The target is a putative ATP-dependent zinc protease domain-containing protein, possibly a single domain of it.

Target sequence: MFAIMKKNKVIVGLTEPVIVIGKDSIGSIAKFDTGAARSSIDEGLAEKACLGPVVRWVRIRSSSLGIQYQRRPVVKAELEIKGKKIKAEVNLAKRSHSSLKVLIGRDIIHGNFIIDIDETHESHKECDLREKW

Starting nanobody (VHH), numbered sequentially along the chain: EVQLVESGGGLVQAGGSLRLSCAASGSISNVLFMGWYRQAPGKQRVVVASINTTGNVSYSNSVKGRFTISRDNAKNTVYLQMNSLKPEDTAVYYCWLFRSGSPPYWGQGTQVTVSS

The predicted pose of the binder on its target:
Amino acid sequence: MFAIMKKNKVIVGLTEPVIVIGKDSIGSIAKFDTGAARSSIDEGLAEKACLGPVVRWVRIRSSSLGIQYQRRPVVKAELEIKGKKIKAEVNLAKRSHSSLKVLIGRDIIHGNFIIDIDETHESHKECDLREKW
Amino acid sequence: EVQLVESGGGLVQAGGSLRLSCAASGSISNVLFMGWYRQAPGKQRVVVASINTTGNVSYSNSVKGRFTISRDNAKNTVYLQMNSLKPEDTAVYYCWLFRSGSPPYWGQGTQVTVSS
Repeated sequence: MFAIMKKNKVIVGLTEPVIVIGKDSIGSIAKFDTGAARSSIDEGLAEKACLGPVVRWVRIRSSSLGIQYQRRPVVKAELEIKGKKIKAEVNLAKRSHSSLKVLIGRDIIHGNFIIDIDETHESHKECDLREKW
Repeated sequence: EVQLVESGGGLVQAGGSLRLSCAASGSISNVLFMGWYRQAPGKQRVVVASINTTGNVSYSNSVKGRFTISRDNAKNTVYLQMNSLKPEDTAVYYCWLFRSGSPPYWGQGTQVTVSS
């Protein structure tokens, strides 16, 4: 039996600092979400990093009630998380009210990261930016 | 709101050329992307070409080297120069526009027919 040497996967918490690398490089916070098949970046953040152009459109299904689809643009992006650079295609989402502007789904987690919830920093936890009650 | 008006379609022989235009009007601030997709009868929509605000472009593999997208930022107009046309390029060509904070806008389409 031959063991295949594993590539170095980076250990991350549920959230991590991320650099979105486009024409301009913009720092933000990423949420690691094993429940999401695809990764996304906030529209405003993508604008600031000058991402694009659109390579395709995807239909994103709402799970809340029946079949309700929205079309989102997909762009190429380069992300850096804990020094690891990843080139990926990501859809653009409306995340203006979340402190976590980048969502890392299974398409990026696969082969690159191991999630250890004990590595999650308290200061990076998600909050609603509109107001605390 | 945004209105998109495509023009320049028509009938052309294989090997010929057409130039499509798409003019945007209305609330056109914060436009991030413009582009073209096409849809042949019974087929899915396919992105043909796209351009961002800094002039970066992307093409589908089927049109690379034959089609050129360009943008006049002052007029908010996007162009698609289509050279070396083939019968398989026959489709309705739609322009689209994406701005921050709004759903995408889709044009009415212009027919391109390439005869052999």

All structures and binding effects described here were predicted by computation, and none was measured experimentally.

The first variant combined N56D in CDR2 with F98Y in CDR3, and the modelled interaction got stronger. N56 had only grazed target P53, whereas D56 formed a salt bridge with target K23. Y98 stayed against target W57 and P73, and its hydroxyl turned a simple contact with target E43 into a hydrogen bond. Either mutation could have supplied the gain, and both were carried forward as the reference.

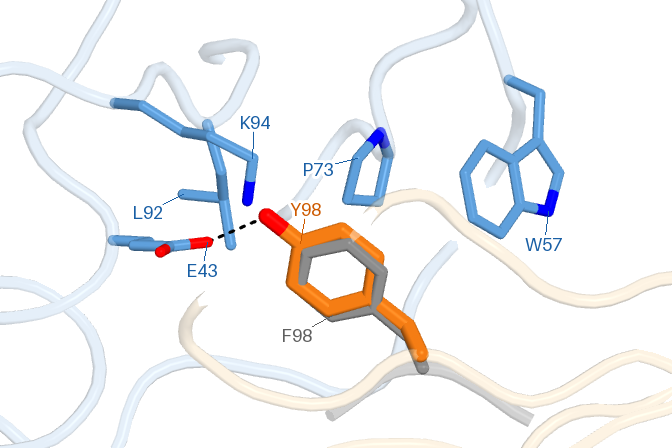
F98Y near target E43, W57 and P73, with the old side chain gray, the new one orange and target residues blue. Only one of the repeated predictions is pictured each time, with dashes for its possible hydrogen bonds; a bond that most other predictions lack is treated as absent in the text.

Y98W left predicted affinity about the same. Tryptophan still touched target E43, W57 and P73 and also reached L92, but the hydrogen bond to E43 disappeared, as did one from the backbone of binder S102 to target K94. Broader nonpolar contact may have offset the lost bonds. The reference kept Y98.

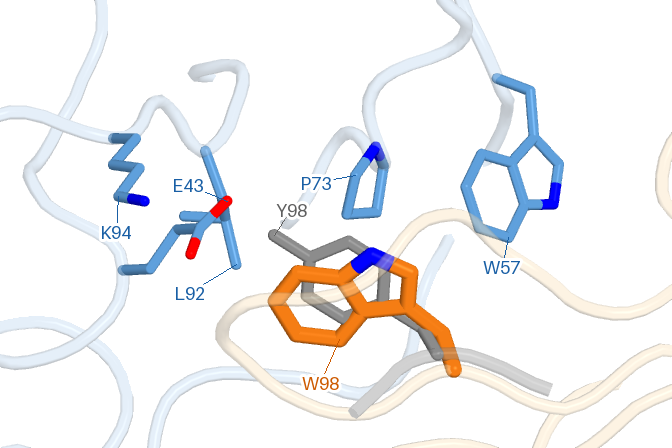
Y98W among target E43, W57, P73, L92 and K94.

N52W with T54E, both in CDR2, scored far below the reference, and no reliable binding arrangement emerged. N52 had rested against target P53, and T54 had hydrogen-bonded to target K23. Glutamate might seem a natural partner for that lysine, but its length or the bulk of tryptophan may have disturbed the loop's fit.

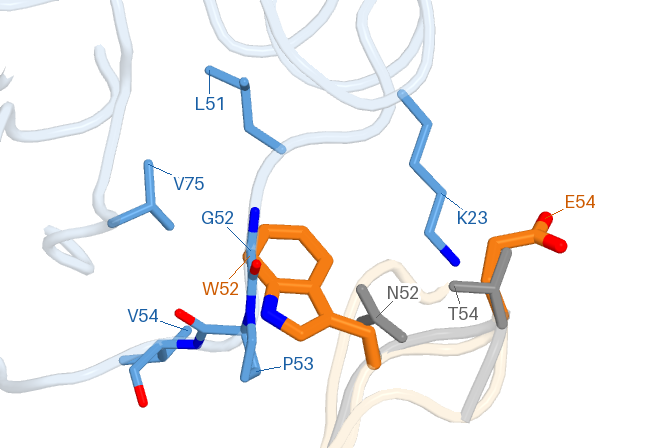
N52W and T54E laid onto the reference pose, near target K23, G52 and P53.

Pairing F33K in CDR1 with Y98F was predicted to weaken binding sharply, leaving the complex poorly defined. F33 had covered target G52, P53, V54 and L92, a largely nonpolar patch where a charge would be costly to bury. Y98F merely restored the starting residue, giving up the bond to target E43, so lysine was the likelier cause.

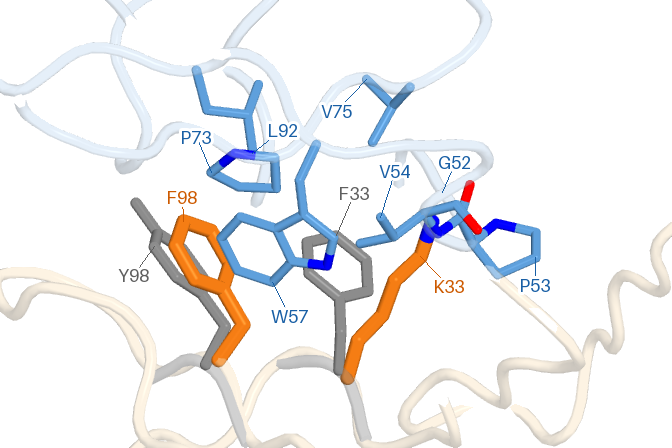
F33K and Y98F laid onto the reference pose, near target P53, V54, W57 and L92.

With N52E alone, predicted affinity was much lower and the nanobody could not be placed with confidence. Binder N52 had lain against the ring of target P53, which offers no partner for a charge. The site probably suited a compact, neutral side chain better.

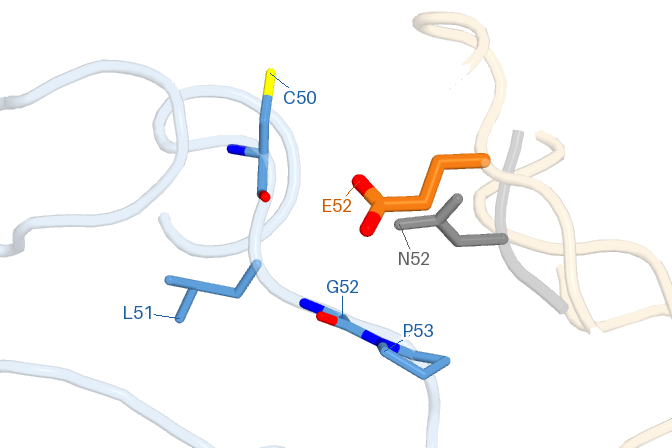
N52E beside target C50, L51, G52 and P53.

S50A in CDR2 together with S100D in CDR3 was predicted to be highly damaging, and gave no dependable model of the complex. Alanine lacked the hydroxyl through which S50 had bonded to the backbone of target V54. S100 had brushed target E43, so aspartate there risked charge repulsion. The two effects could not be separated.

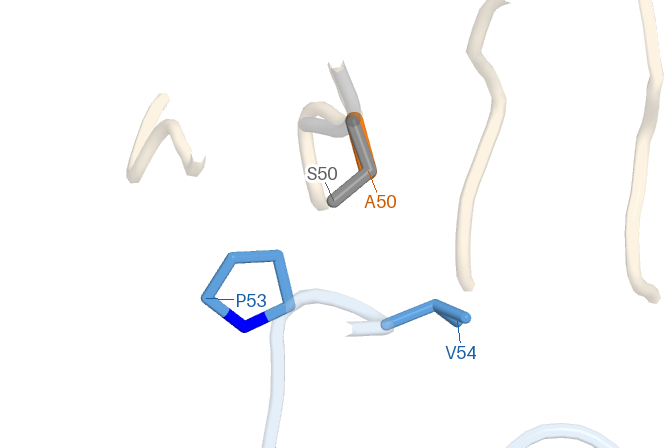
S50A laid onto the reference pose, beside target P53 and V54.

For D56E plus Y98G, the modelled interaction got far weaker and its geometry became uncertain. Glutamate preserved the charge that had paired with target K23, though on a longer side chain. Glycine removed both the ring that had met target W57 and P73 and the hydroxyl bonded to E43, plausibly the greater loss.

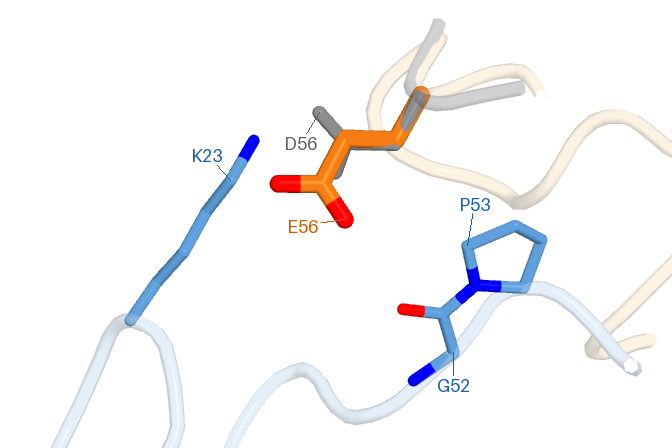
D56E laid onto the reference pose, near target K23, G52 and P53.

The CDR2 pair D56S and S58T also scored far below the reference, without a trustworthy pose. Serine could not replace the salt bridge from D56 to target K23, and threonine added a branch where S58 had touched target P53. The starting design had bound in the model without that bridge, so its loss may not have been the whole explanation.

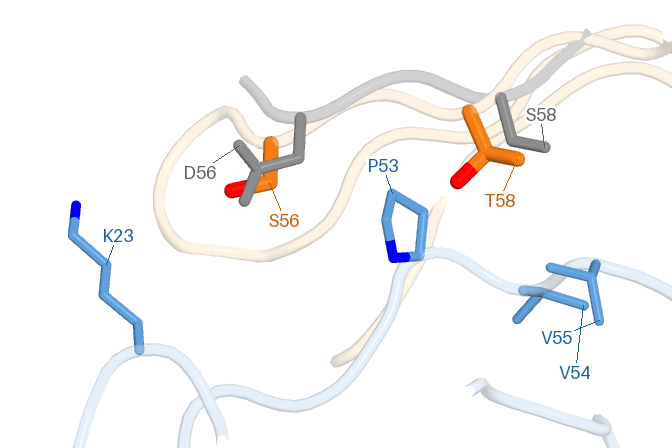
S58T and D56S near target K23, P53, V54 and V55.

Combining T54R with Y98W was predicted to weaken binding greatly, and no clear binding mode remained. Y98W had been tolerated alone, which pointed toward the arginine. It replaced a threonine hydrogen-bonded to target K23 and may have been repelled by that lysine.

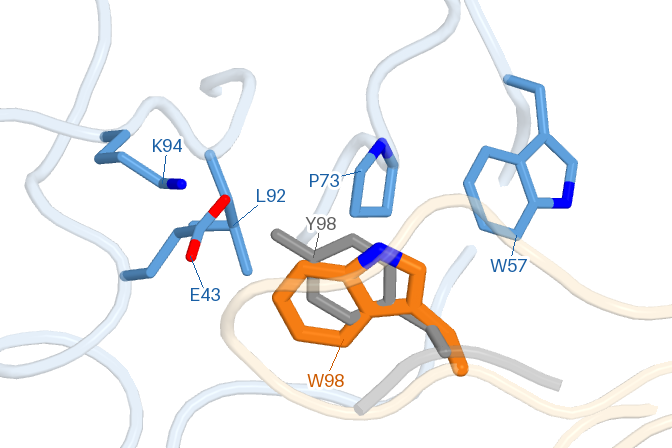
Y98W surrounded by target E43, W57, P73, L92 and K94.

Predicted affinity was far lower with F33R and S58R, for which the docking was unreliable. Arginine put a charge in place of the F33 ring on the nonpolar patch around target V54 and L92, much as lysine had. The other arginine replaced a small serine next to target P53, and its share of the loss was unknown.

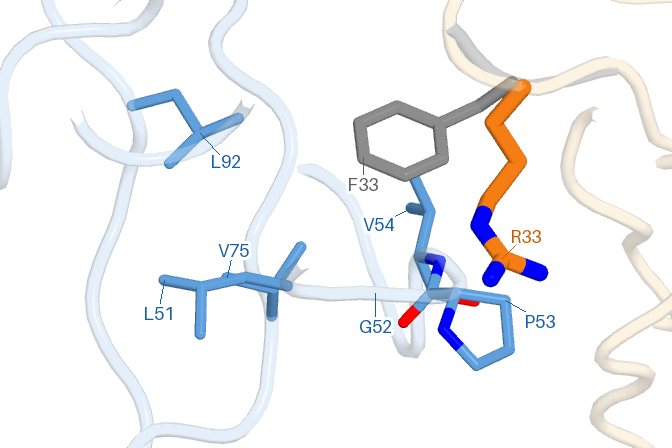
F33R laid onto the reference pose, among target L51, G52, P53, V54, V75 and L92.

L32K in CDR1 with S58V made the modelled interaction much weaker, with no convincing placement of the nanobody. L32 had leaned on target helix residue E47, and S58 on target P53. Lysine could in principle have paired with the glutamate, while valine introduced a branch at position 58. The earlier contacts did not reveal which mutation was responsible.

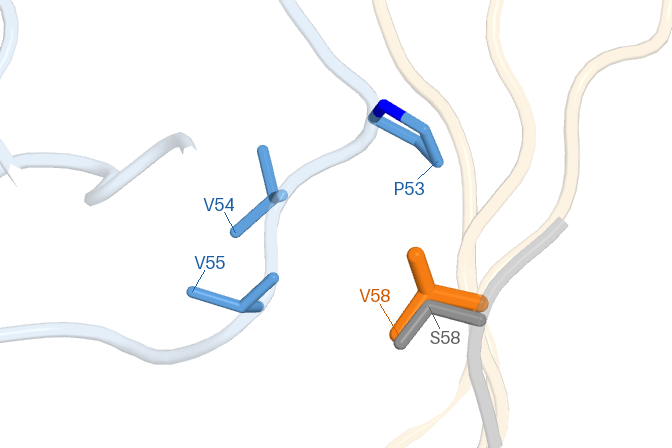
S58V beside target P53, V54 and V55.

S50T on its own was predicted to be severely damaging, and left the pose unresolved. Threonine retained the hydroxyl that S50 had offered to the backbone of target V54, adding only a methyl group. That so small a change cost so much suggested a tight space with strict hydrogen-bond geometry.

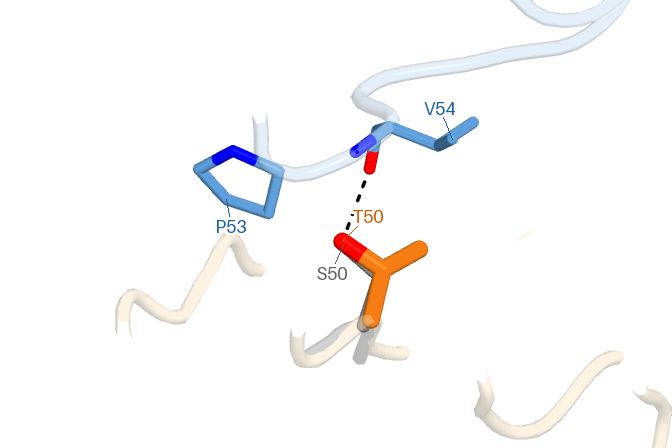
S50T next to target P53 and V54.

The CDR3 variant Y98P with G101E scored far below the reference and yielded no credible complex. Proline removed the aromatic contact with target W57 and P73 and the bond to E43, while constraining the loop. The backbone of binder G101 had also bonded to target E43, so glutamate there may have added repulsion or distorted the turn.

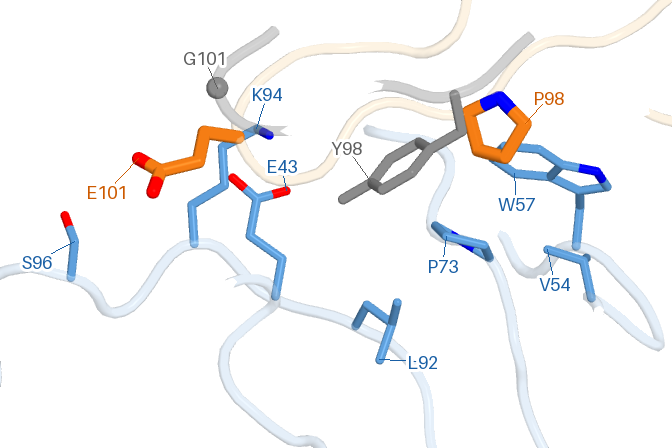
Y98P and G101E laid onto the reference pose, near target E43, W57, P73 and K94.

S58H was predicted to strengthen binding. Where serine had touched target P53, histidine lay against the strand residue V55 and hydrogen-bonded to its backbone. A flat, polar ring apparently suited this edge in a way that the threonine, valine and arginine in earlier paired variants may not have. S58H was carried into the reference.

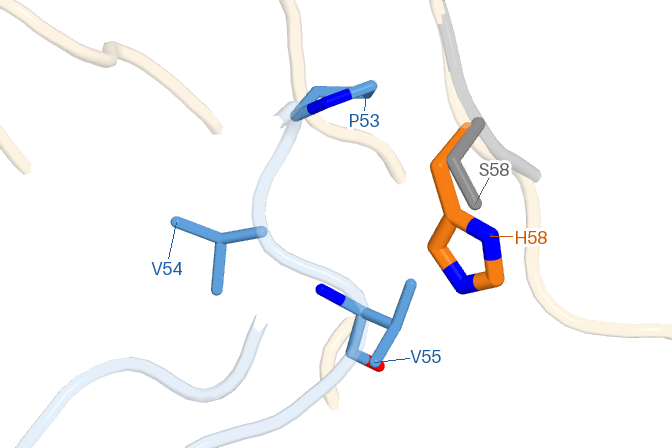
S58H beside target P53, V54 and V55.

F33Y with Y98W scored level with the reference. Y33 kept the phenylalanine's contacts with target L51, G52, P53, V54, V75 and L92, and added a hydrogen bond to the L51 backbone. W98 again reached target L92 but lost the bond to E43, and the bond from binder S102 to target K94 again disappeared. Binder S100 gained a hydrogen bond to target E43, and binder T54 made close contact with target K23. These changes seemed to balance, and neither mutation was retained.

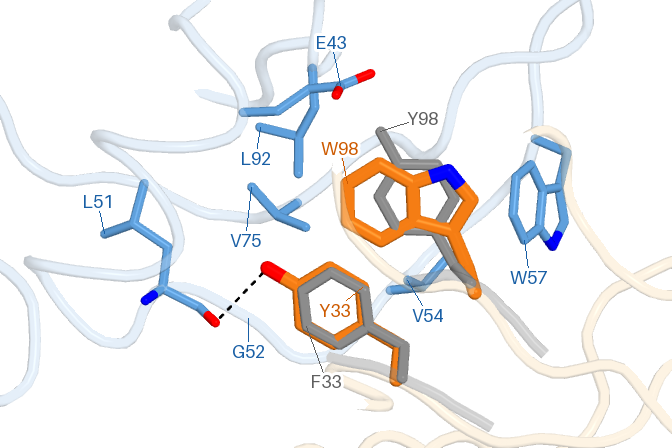
F33Y and Y98W with target E43, L51, V54, W57, V75 and L92.

When F33Y was paired with S100L, predicted affinity was higher. Y33 again bonded to the backbone of target L51 while covering the same patch. S100 had only skimmed target E43 and E47, whereas leucine settled against E43, probably along its aliphatic portion. Binder framework R45 also came into contact with target R71. Neither mutation was tested alone, so the gain belonged to the pair, and both entered the reference.

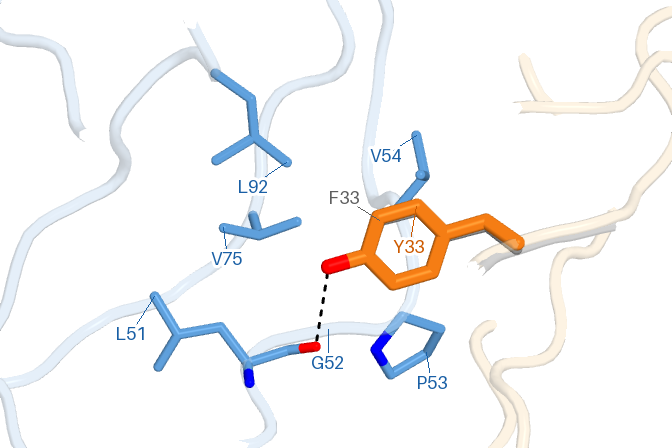
F33Y among target L51, G52, P53, V54, V75 and L92.

T54Q was predicted to be tolerated, with essentially no change in binding. Glutamine gave up the threonine's hydrogen bond to target K23 and touched target C50 instead. That bond therefore appeared dispensable, at least with a neutral replacement. T54 stayed in the reference.

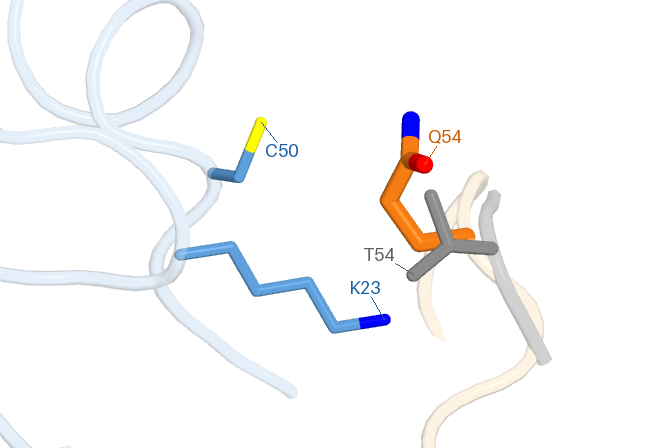
T54Q near target K23 and C50.

With N52W and the CDR3 mutation P104I, the modelled interaction got much weaker. W52 spread beyond target P53 to K23, C50, L51 and G52, and I104 added target R71 to the proline's contact with W57. Binder Y37 and V47 now touched target W57, and binder H58 touched target P53, but Y98 lost its contact with W57. The larger side chains may have shifted the nanobody out of register, although the contacts alone did not explain so large a drop.

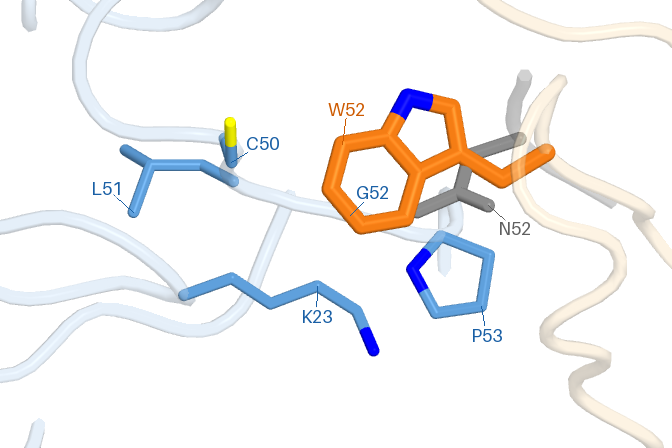
N52W beside target K23, C50, L51, G52 and P53.

The best design was thus the reference carrying F33Y, N56D, S58H, F98Y and S100L. It scored far above the starting nanobody, and its interface was predicted with confidence.

Final sequence: EVQLVESGGGLVQAGGSLRLSCAASGSISNVLYMGWYRQAPGKQRVVVASINTTGDVHYSNSVKGRFTISRDNAKNTVYLQMNSLKPEDTAVYYCWLYRLGSPPYWGQGTQVTVSS

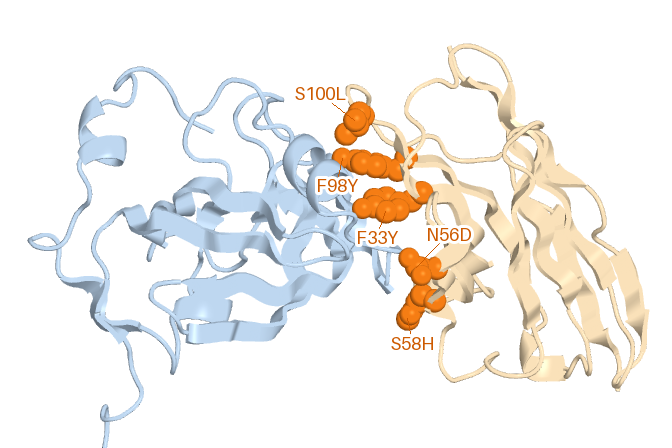
The whole final complex, with the target pale blue, the binder pale orange and side chains that differ from the start as orange spheres.

The predictions favored aromatic cover over two neighboring target surfaces. Binder Y33 lay across target L51 to V54, V75 and L92, while binder W96, Y98, P104 and W106 gathered around target W57. Phenylalanine or tyrosine suited position 33, and tyrosine or tryptophan suited position 98. Of the residues around W57, W96 and W106 were never varied.

Around that core, the models favored closely fitted polar groups. Binder S50 and the Y33 hydroxyl bonded to the target backbone at V54 and L51, and binder D56 paired with target K23. Target E43 accepted bonds from binder Y98 and the G101 backbone, with L100 alongside. Histidine was favored at binder position 58 for its contact with target V55, although its backbone hydrogen bond was absent from the final model. Position 54 accepted either threonine or glutamine.

The clearest changes to avoid were S50T and N52E, each predicted to be highly damaging alone. Evidence from paired mutations, and therefore less certain, also argued against tryptophan at binder position 52, positive charge at 33, either charge at 54, acidic residues at 100 or 101, and loss of the aromatic ring at 98. Overall, the predictions favored keeping serine at 50 and asparagine at 52, and adding polar groups that met a target partner without disturbing the aromatic core.